Engineer: The target is the plasmid maintenance system killer protein from Bradyrhizobium: MRIGFSTAALARTFSEFDRLRRAFGDEMAYKLANRMAVLDAADTLALVPSMPPIGCRQLDGDARFGVMVAKTQRLVFCAVGANVRKRAVDLARVTEIEIEGVR

The starting design is a 70-residue minibinder: SRYWNGAPYVRELFGGAAGDDPARHAELYAIFKELVREALLAGEPVDPELDALVARLRREASRLFRERKR

Here is the predicted structure of the unmutated complex.
Amino acid sequence: MRIGFSTAALARTFSEFDRLRRAFGDEMAYKLANRMAVLDAADTLALVPSMPPIGCRQLDGDARFGVMVAKTQRLVFCAVGANVRKRAVDLARVTEIEIEGVR
Amino acid sequence: SRYWNGAPYVRELFGGAAGDDPARHAELYAIFKELVREALLAGEPVDPELDALVARLRREASRLFRERKR
């Protein structure tokens, strides 16, 4: 999928592995890099696994999703072009996402 | 670019097999991305398959580098 960022600061942090490592530490940086590669390779959000260890799931109420990057942390993103009033997002139609951070 | 690009990460994803050539990094990332996409379409478990794909690409990258040397 096409991957954007909610802020220029996030885009800069993800632009190089050294920046990612300084922001999150070594272990998290490797996990984030692997999750980004999966999201990049998936043609649509429907191809992103919902089962652990990826565990992609919709977060509360909006076109917002998270994939697991640690036991208690997720890489959070939104589906670009999704109707924000709809709680049922058609994942097979999502081809662009925007990274919001790690929560 | 305004969109994320995985090519700068290739050294960390594939280790020493990637070398230092940016054109190699882009090529290796494109191959890796295609293999990940194929695994996703097949419904294969991704994290164990990512380790296998990384190991496979490390072997193929070494072969590709040898083939370009004449």
């Amino acid at each position: 999928m096409r991957i954007g960022f909610s802020t220029a600061a996030l885009a800069r942090t993800f632009s190089e592995f050294d920046r990612l490592r300084r922001a999150f530490g070594d272990e998290m940086a490797y996990k984030l890099a692997n999750r980004m590669a999966v999201l990049d390779a998936a043609d649509t959000l429907a191809l992103v696994p919902s089962m652990p260890p990826i565990g992609c799931r919709q977060l509360d109420g909006d076109a917002r999703f998270g994939v697991m990057v640690a036991k208690t942390q997720r890489l959070v993103f939104c589906a670009v072009g999704a109707n924000v009033r709809k709680r049922a997002v058609d994942l097979a139609r999502v081809t662009e996402i925007e990274i919001e951070g790690v929560r | 670019s305004r969109y994320w690009n995985g090519a700068p990460y290739v050294r960390e994803l594939f280790g020493g097999a990637a070398g230092d050539d940016p054109a190699r990094h882009a090529e290796l990332y494109a191959i890796f991305k295609e293999l990940v996409r194929e695994a996703l379409l097949a419904g294969e478990p991704v994290d164990p398959e990512l380790d296998a794909l990384v190991a496979r690409l490390r072997r193929e990258a070494s072969r590709l580098f040898r083939e370009r040397k004449r």

How does it sit?

Analyst: All structures and binding effects here are computed rather than measured. Binder W4, in a loop, pairs backbones with target strand residue I3 and nestles against F5, F14 and M36. Y9, on the binder's first helix, covers target F14, F17 and L20. The second helix lies along target A37 and A41, with binder K33 and R37 forming salt bridges to target D40 and D43.

Engineer: If I introduce W4Y, E12W and L40W, does binding go down?

Analyst: Yes, it is predicted to drop. Binder Y4 keeps the backbone pairing but loses tryptophan's hydrogen bond to target F14 and its contact with D40. Binder Y9 also loses hold of F14. The new tryptophans touch only what their predecessors did. The loosening around F14 may matter, but no replacement is isolated.

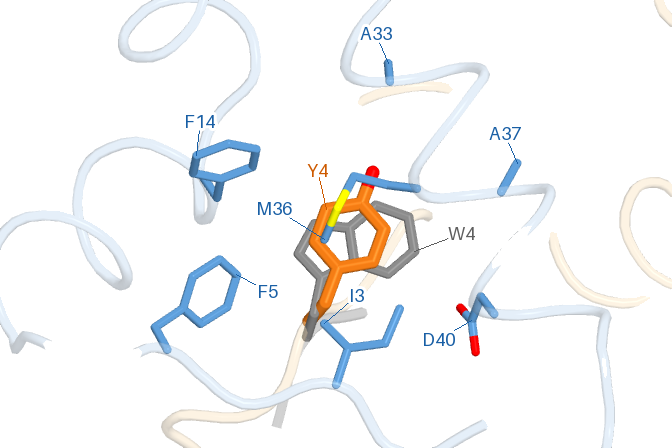
W4Y near target I3, F5 and F14, with the old side chain gray, the new one orange and target residues blue. Here and below, any dashes link polar atoms that lie close in one sampled model; the discussion ignores those that don't recur across predictions.

Engineer: Will the target be bound less tightly after K33R?

Analyst: No, more tightly, by prediction. On the binder's second helix, arginine keeps lysine's salt bridge to target D40 and adds a hydrogen bond to that residue's backbone. Its broad guanidinium group offers more donors, which probably explains the gain. This becomes the parent sequence.

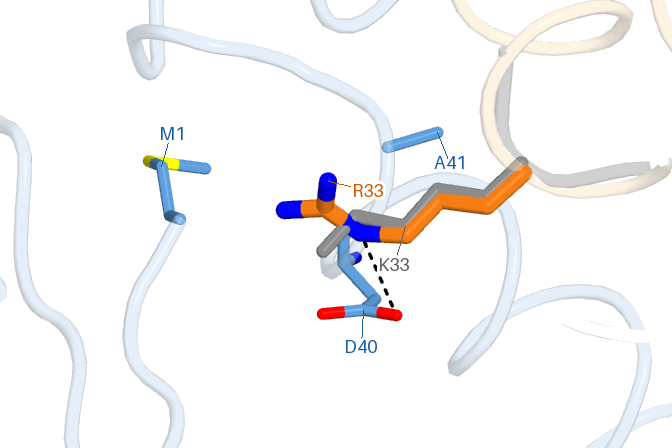
K33R beside target D40 and A41.

Engineer: What happens to binding in the E12W, F32Y, R37S variant?

Analyst: It likely falls sharply, and no reliable complex emerges. In the parent sequence, E12 rests on target F17, F32 grazes A37, and R37 pairs with D43. Serine cannot make that salt bridge, though the other replacements may share the blame.

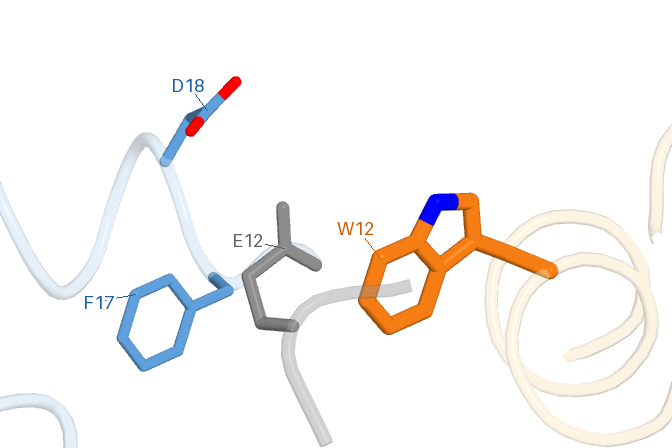
E12W near target F17 and D18, overlaid on the earlier pose.

Engineer: What happens if we go with W4R, E12R and D47R?

Analyst: Predicted binding gets much weaker, with no trustworthy placement. Arginine at binder position 4 would bring charge into a hydrophobic patch. At 47 it would face target K31 and R35, which the aspartate attracts. Any relief from removing binder E12's charge near target D18 is not enough.

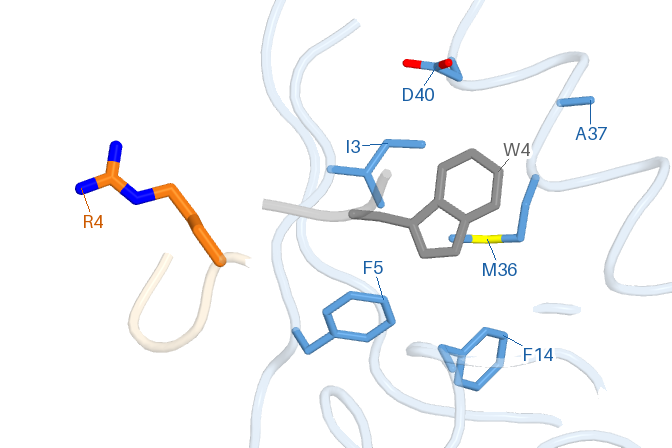
W4R near target F5, F14 and M36, overlaid on the earlier pose.

Engineer: Is the E12L, R33E, L41Q variant an improvement over the parent sequence?

Analyst: No, it's a large predicted step backward, and the binding mode is unresolved. R33E puts an acid where target D40 had a positive partner, a plausible cause. The trial also changes the binder side chains touching target F17 and L47.

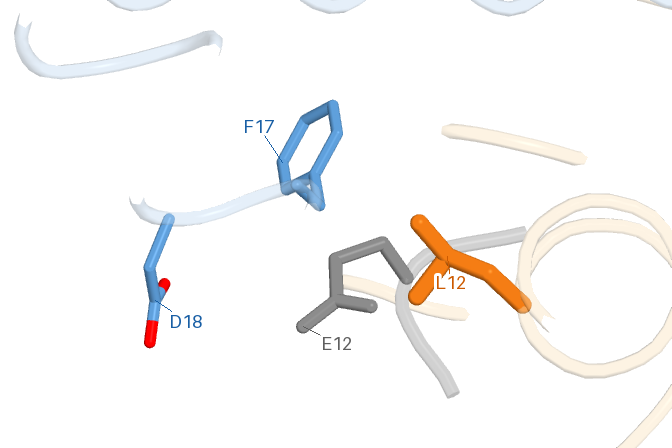
E12L near target F17 and D18.

Engineer: If I introduce V54F, does binding go down?

Analyst: No, it holds steady in the prediction. Neither side chain at this third-helix position makes lasting contact with the target, so the ring has little to offer. Binder L13 picks up target Y30 without evident benefit. We keep valine.

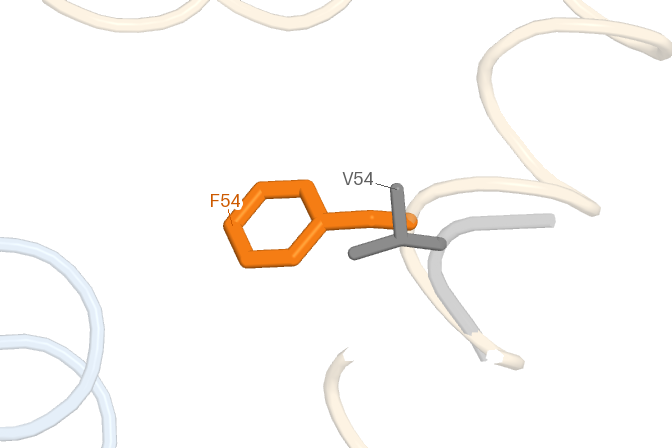
V54F, with no target residue close enough to draw.

Engineer: Will the target be bound less tightly after W4F?

Analyst: No, about equally tightly, as modelled. Phenylalanine keeps the backbone pairing with target I3 and still fits against F5, M36 and D40, while losing F14 and A37. Tryptophan's hydrogen bond to F14 therefore seems dispensable, and its loss alone is unlikely to explain the W4Y trial. The parent sequence stays.

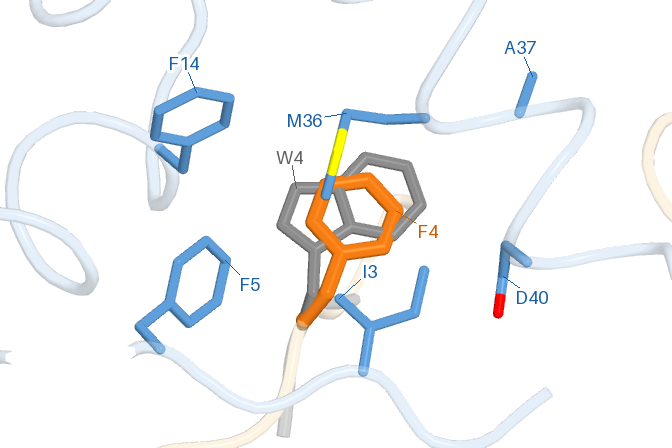
W4F among target I3, F5, F14 and M36.

Engineer: What happens to binding in the Y3K, W4V, R37M variant?

Analyst: It likely goes down steeply, leaving no dependable pose. Binder Y3 lies against target R2, where lysine could be repelled. Valine may be too small for the aromatic site at position 4, and methionine cannot form a salt bridge to target D43. Their effects can't be separated.

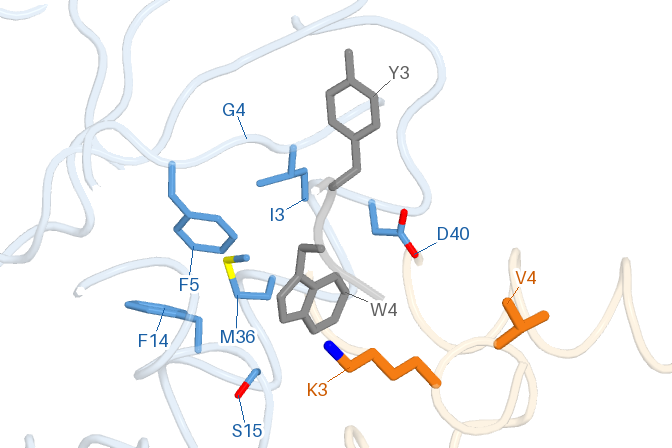
W4V and Y3K near target I3, G4 and F5, overlaid on the earlier pose.

Engineer: What happens if we go with W4F, P8S and E49W?

Analyst: Predicted binding improves. Binder F4 sits as it did alone. On the first helix, S8 hydrogen-bonds to the backbone of target S15, which proline only brushed. Binder loop position 49 has no stable contact before or after. Since W4F alone is neutral, the gain presumably involves P8S, E49W or both. All three enter the parent sequence.

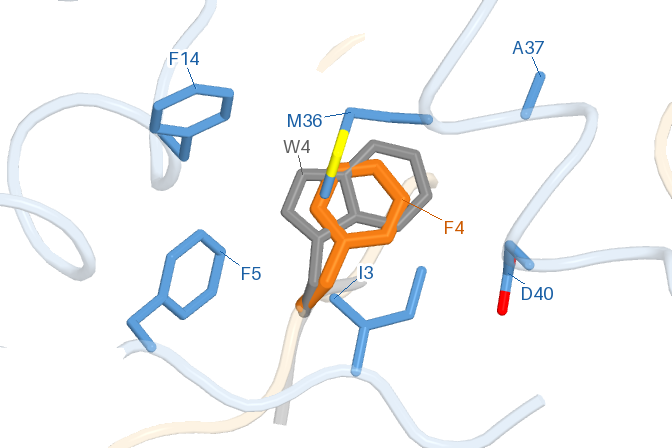
W4F against target I3, F5 and M36.

Engineer: Is the E44A, P45D, L50D variant an improvement over the parent sequence?

Analyst: Yes, a predicted improvement, and all three carry forward. Binder loop positions 44 and 45 stay clear of the target, while position 50 leaves target N34 and just skims P53. Binder W49 now settles on target V38 and P49, and L13 on F17, although binder D47 loses its salt bridges. The loop may rearrange to trade charge pairs for hydrophobic packing.

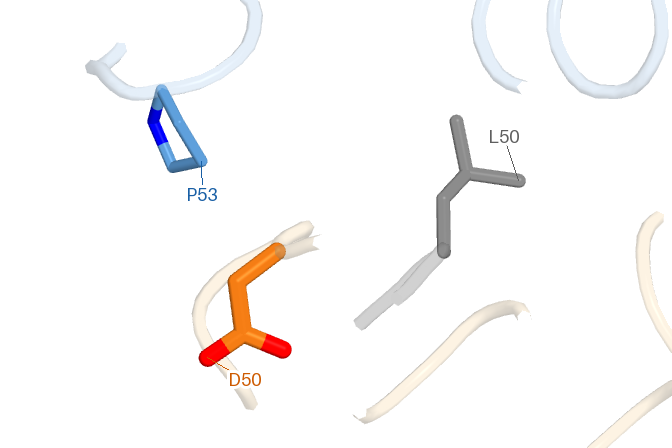
L50D near target P53, with the old binder overlaid on the new pose.

Engineer: If I introduce R2E, R33K and E38Q, does binding go down?

Analyst: No, it is expected to hold steady. Binder position 2 remains marginal and 38 stays off the interface. Lysine at 33 loses the backbone hydrogen bond but retains the salt bridge to target D40. Arginine's earlier advantage may depend on context or be offset here. Nothing is adopted.

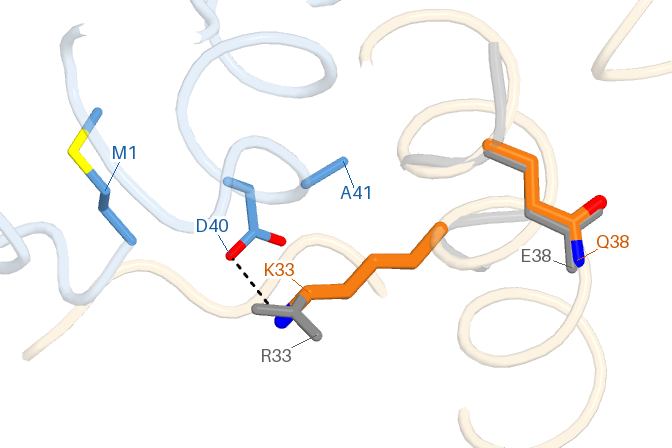
R33K and E38Q, with target D40 and A41.

Engineer: Will the target be bound less tightly after F4M, E12M and R33W?

Analyst: Yes, far less tightly by prediction, with no credible arrangement. The binder gives up the ring against target F5 and M36 and the positive charge at D40, while altering its contact with F17. Removing two anchors together is probably too much.

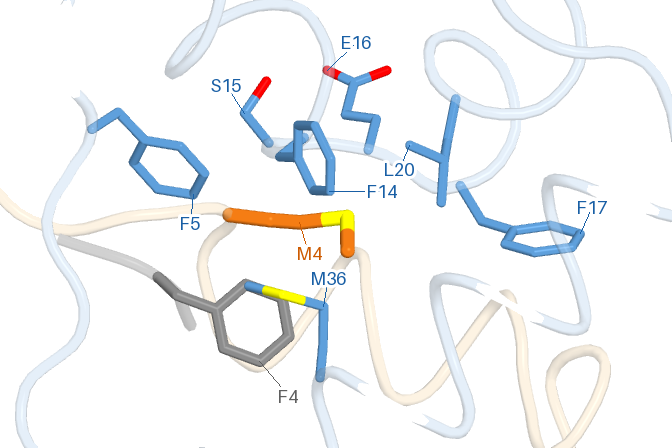
F4M near target F5, F14 and M36, overlaid on the earlier pose.

Engineer: What happens to binding in the S8P, L13F, R58F variant?

Analyst: It likely goes down. Binder P8 loses the hydrogen bond to target S15, and F58, on the third helix, loses arginine's hydrogen bond to N34. Binder F13 keeps target F17 and Y30 and adds A33, but that extra packing apparently doesn't compensate.

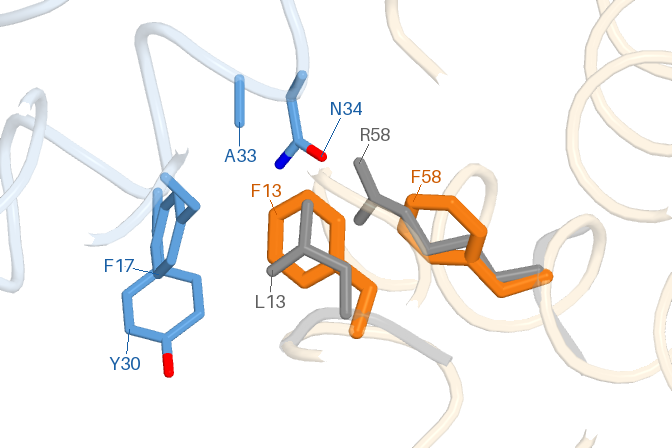
L13F and R58F, with target F17, Y30, A33 and N34.

Engineer: What happens if we go with Y9I, R33L and R37D?

Analyst: Predicted binding gets far weaker, and the binder finds no convincing position. Isoleucine lacks the ring and hydroxyl that Y9 offers target F14. Leucine cannot pair with target D40, and aspartate would face another acid, D43. Each could contribute.

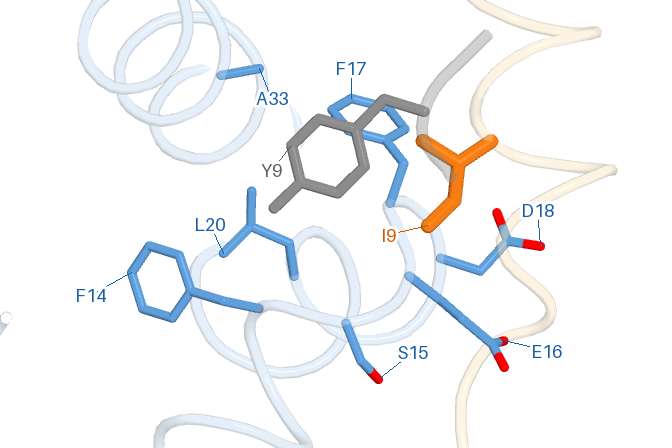
Y9I near target F14, F17 and L20, overlaid on the earlier pose.

Engineer: Is the R2K, L13M, V36A variant an improvement over the parent sequence?

Analyst: No, it's predicted to be on par, so it isn't kept. Binder position 2 stays peripheral, and methionine covers target F17 and Y30 as leucine does. Alanine hardly reaches target A41, and nearby packing thins. A salt bridge from binder D51 to target R35 may balance that.

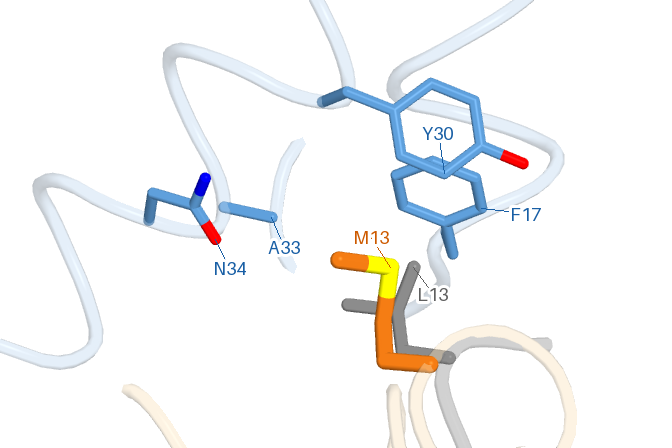
L13M beside target F17 and Y30.

Engineer: If I introduce R2K, S8P and W49L, does binding go down?

Analyst: No, the modelled binding holds steady. Binder K2 changes little, P8 drops the bond to target S15, and L49 loses V38 and only skims P49 and I54. Binder D51 again gains target R35. So neither S8 nor W49 looks essential, and S8P alone may not explain its earlier trial's decline. The parent sequence stays.

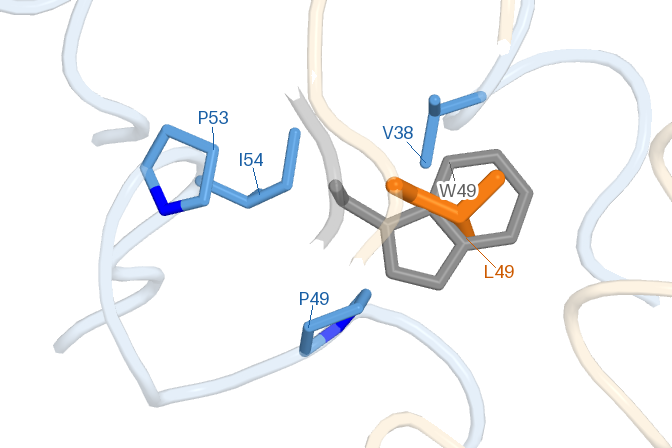
W49L near target V38, P49, P53 and I54.

Engineer: Which design comes out best overall?

Analyst: The one carrying W4F, P8S, K33R, E44A, P45D, E49W and L50D: SRYFNGASYVRELFGGAAGDDPARHAELYAIFRELVREALLAGADVDPWDDALVARLRREASRLFRERKR

It has a confidently modelled interface and is predicted to bind far better than the start.

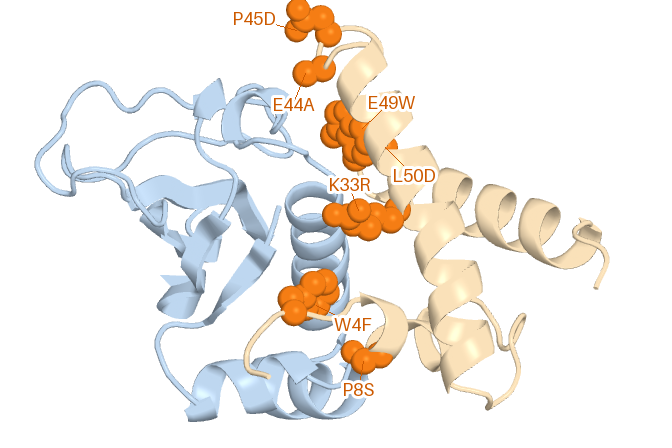
The final complex, target pale blue and binder pale orange, with side chains that differ from the start as orange spheres.

Engineer: What does this target want from a binder?

Analyst: The predictions favor phenylalanine or tryptophan at binder position 4, pairing backbones with target I3 and covering F5 and M36. They retain Y9 against target F14 and F17, with leucine or methionine at 13. The second helix suits positive side chains at 33 and 37, facing target D40 and D43, with some preference for arginine at 33, and hydrophobic ones at 36, 40 and 41. Binder S8, W49 on target V38 and P49, and R58 at N34 supply supporting contacts.

They disfavor neutral or acidic residues at binder 33 and 37, and nonaromatic ones at 4 and 9, though that evidence comes from combined replacements. Every trial altering binder E12 also fares worse, but always alongside other changes, so its role remains uncertain. Extra bulk that reaches nothing new on the target brings no predicted gain by itself.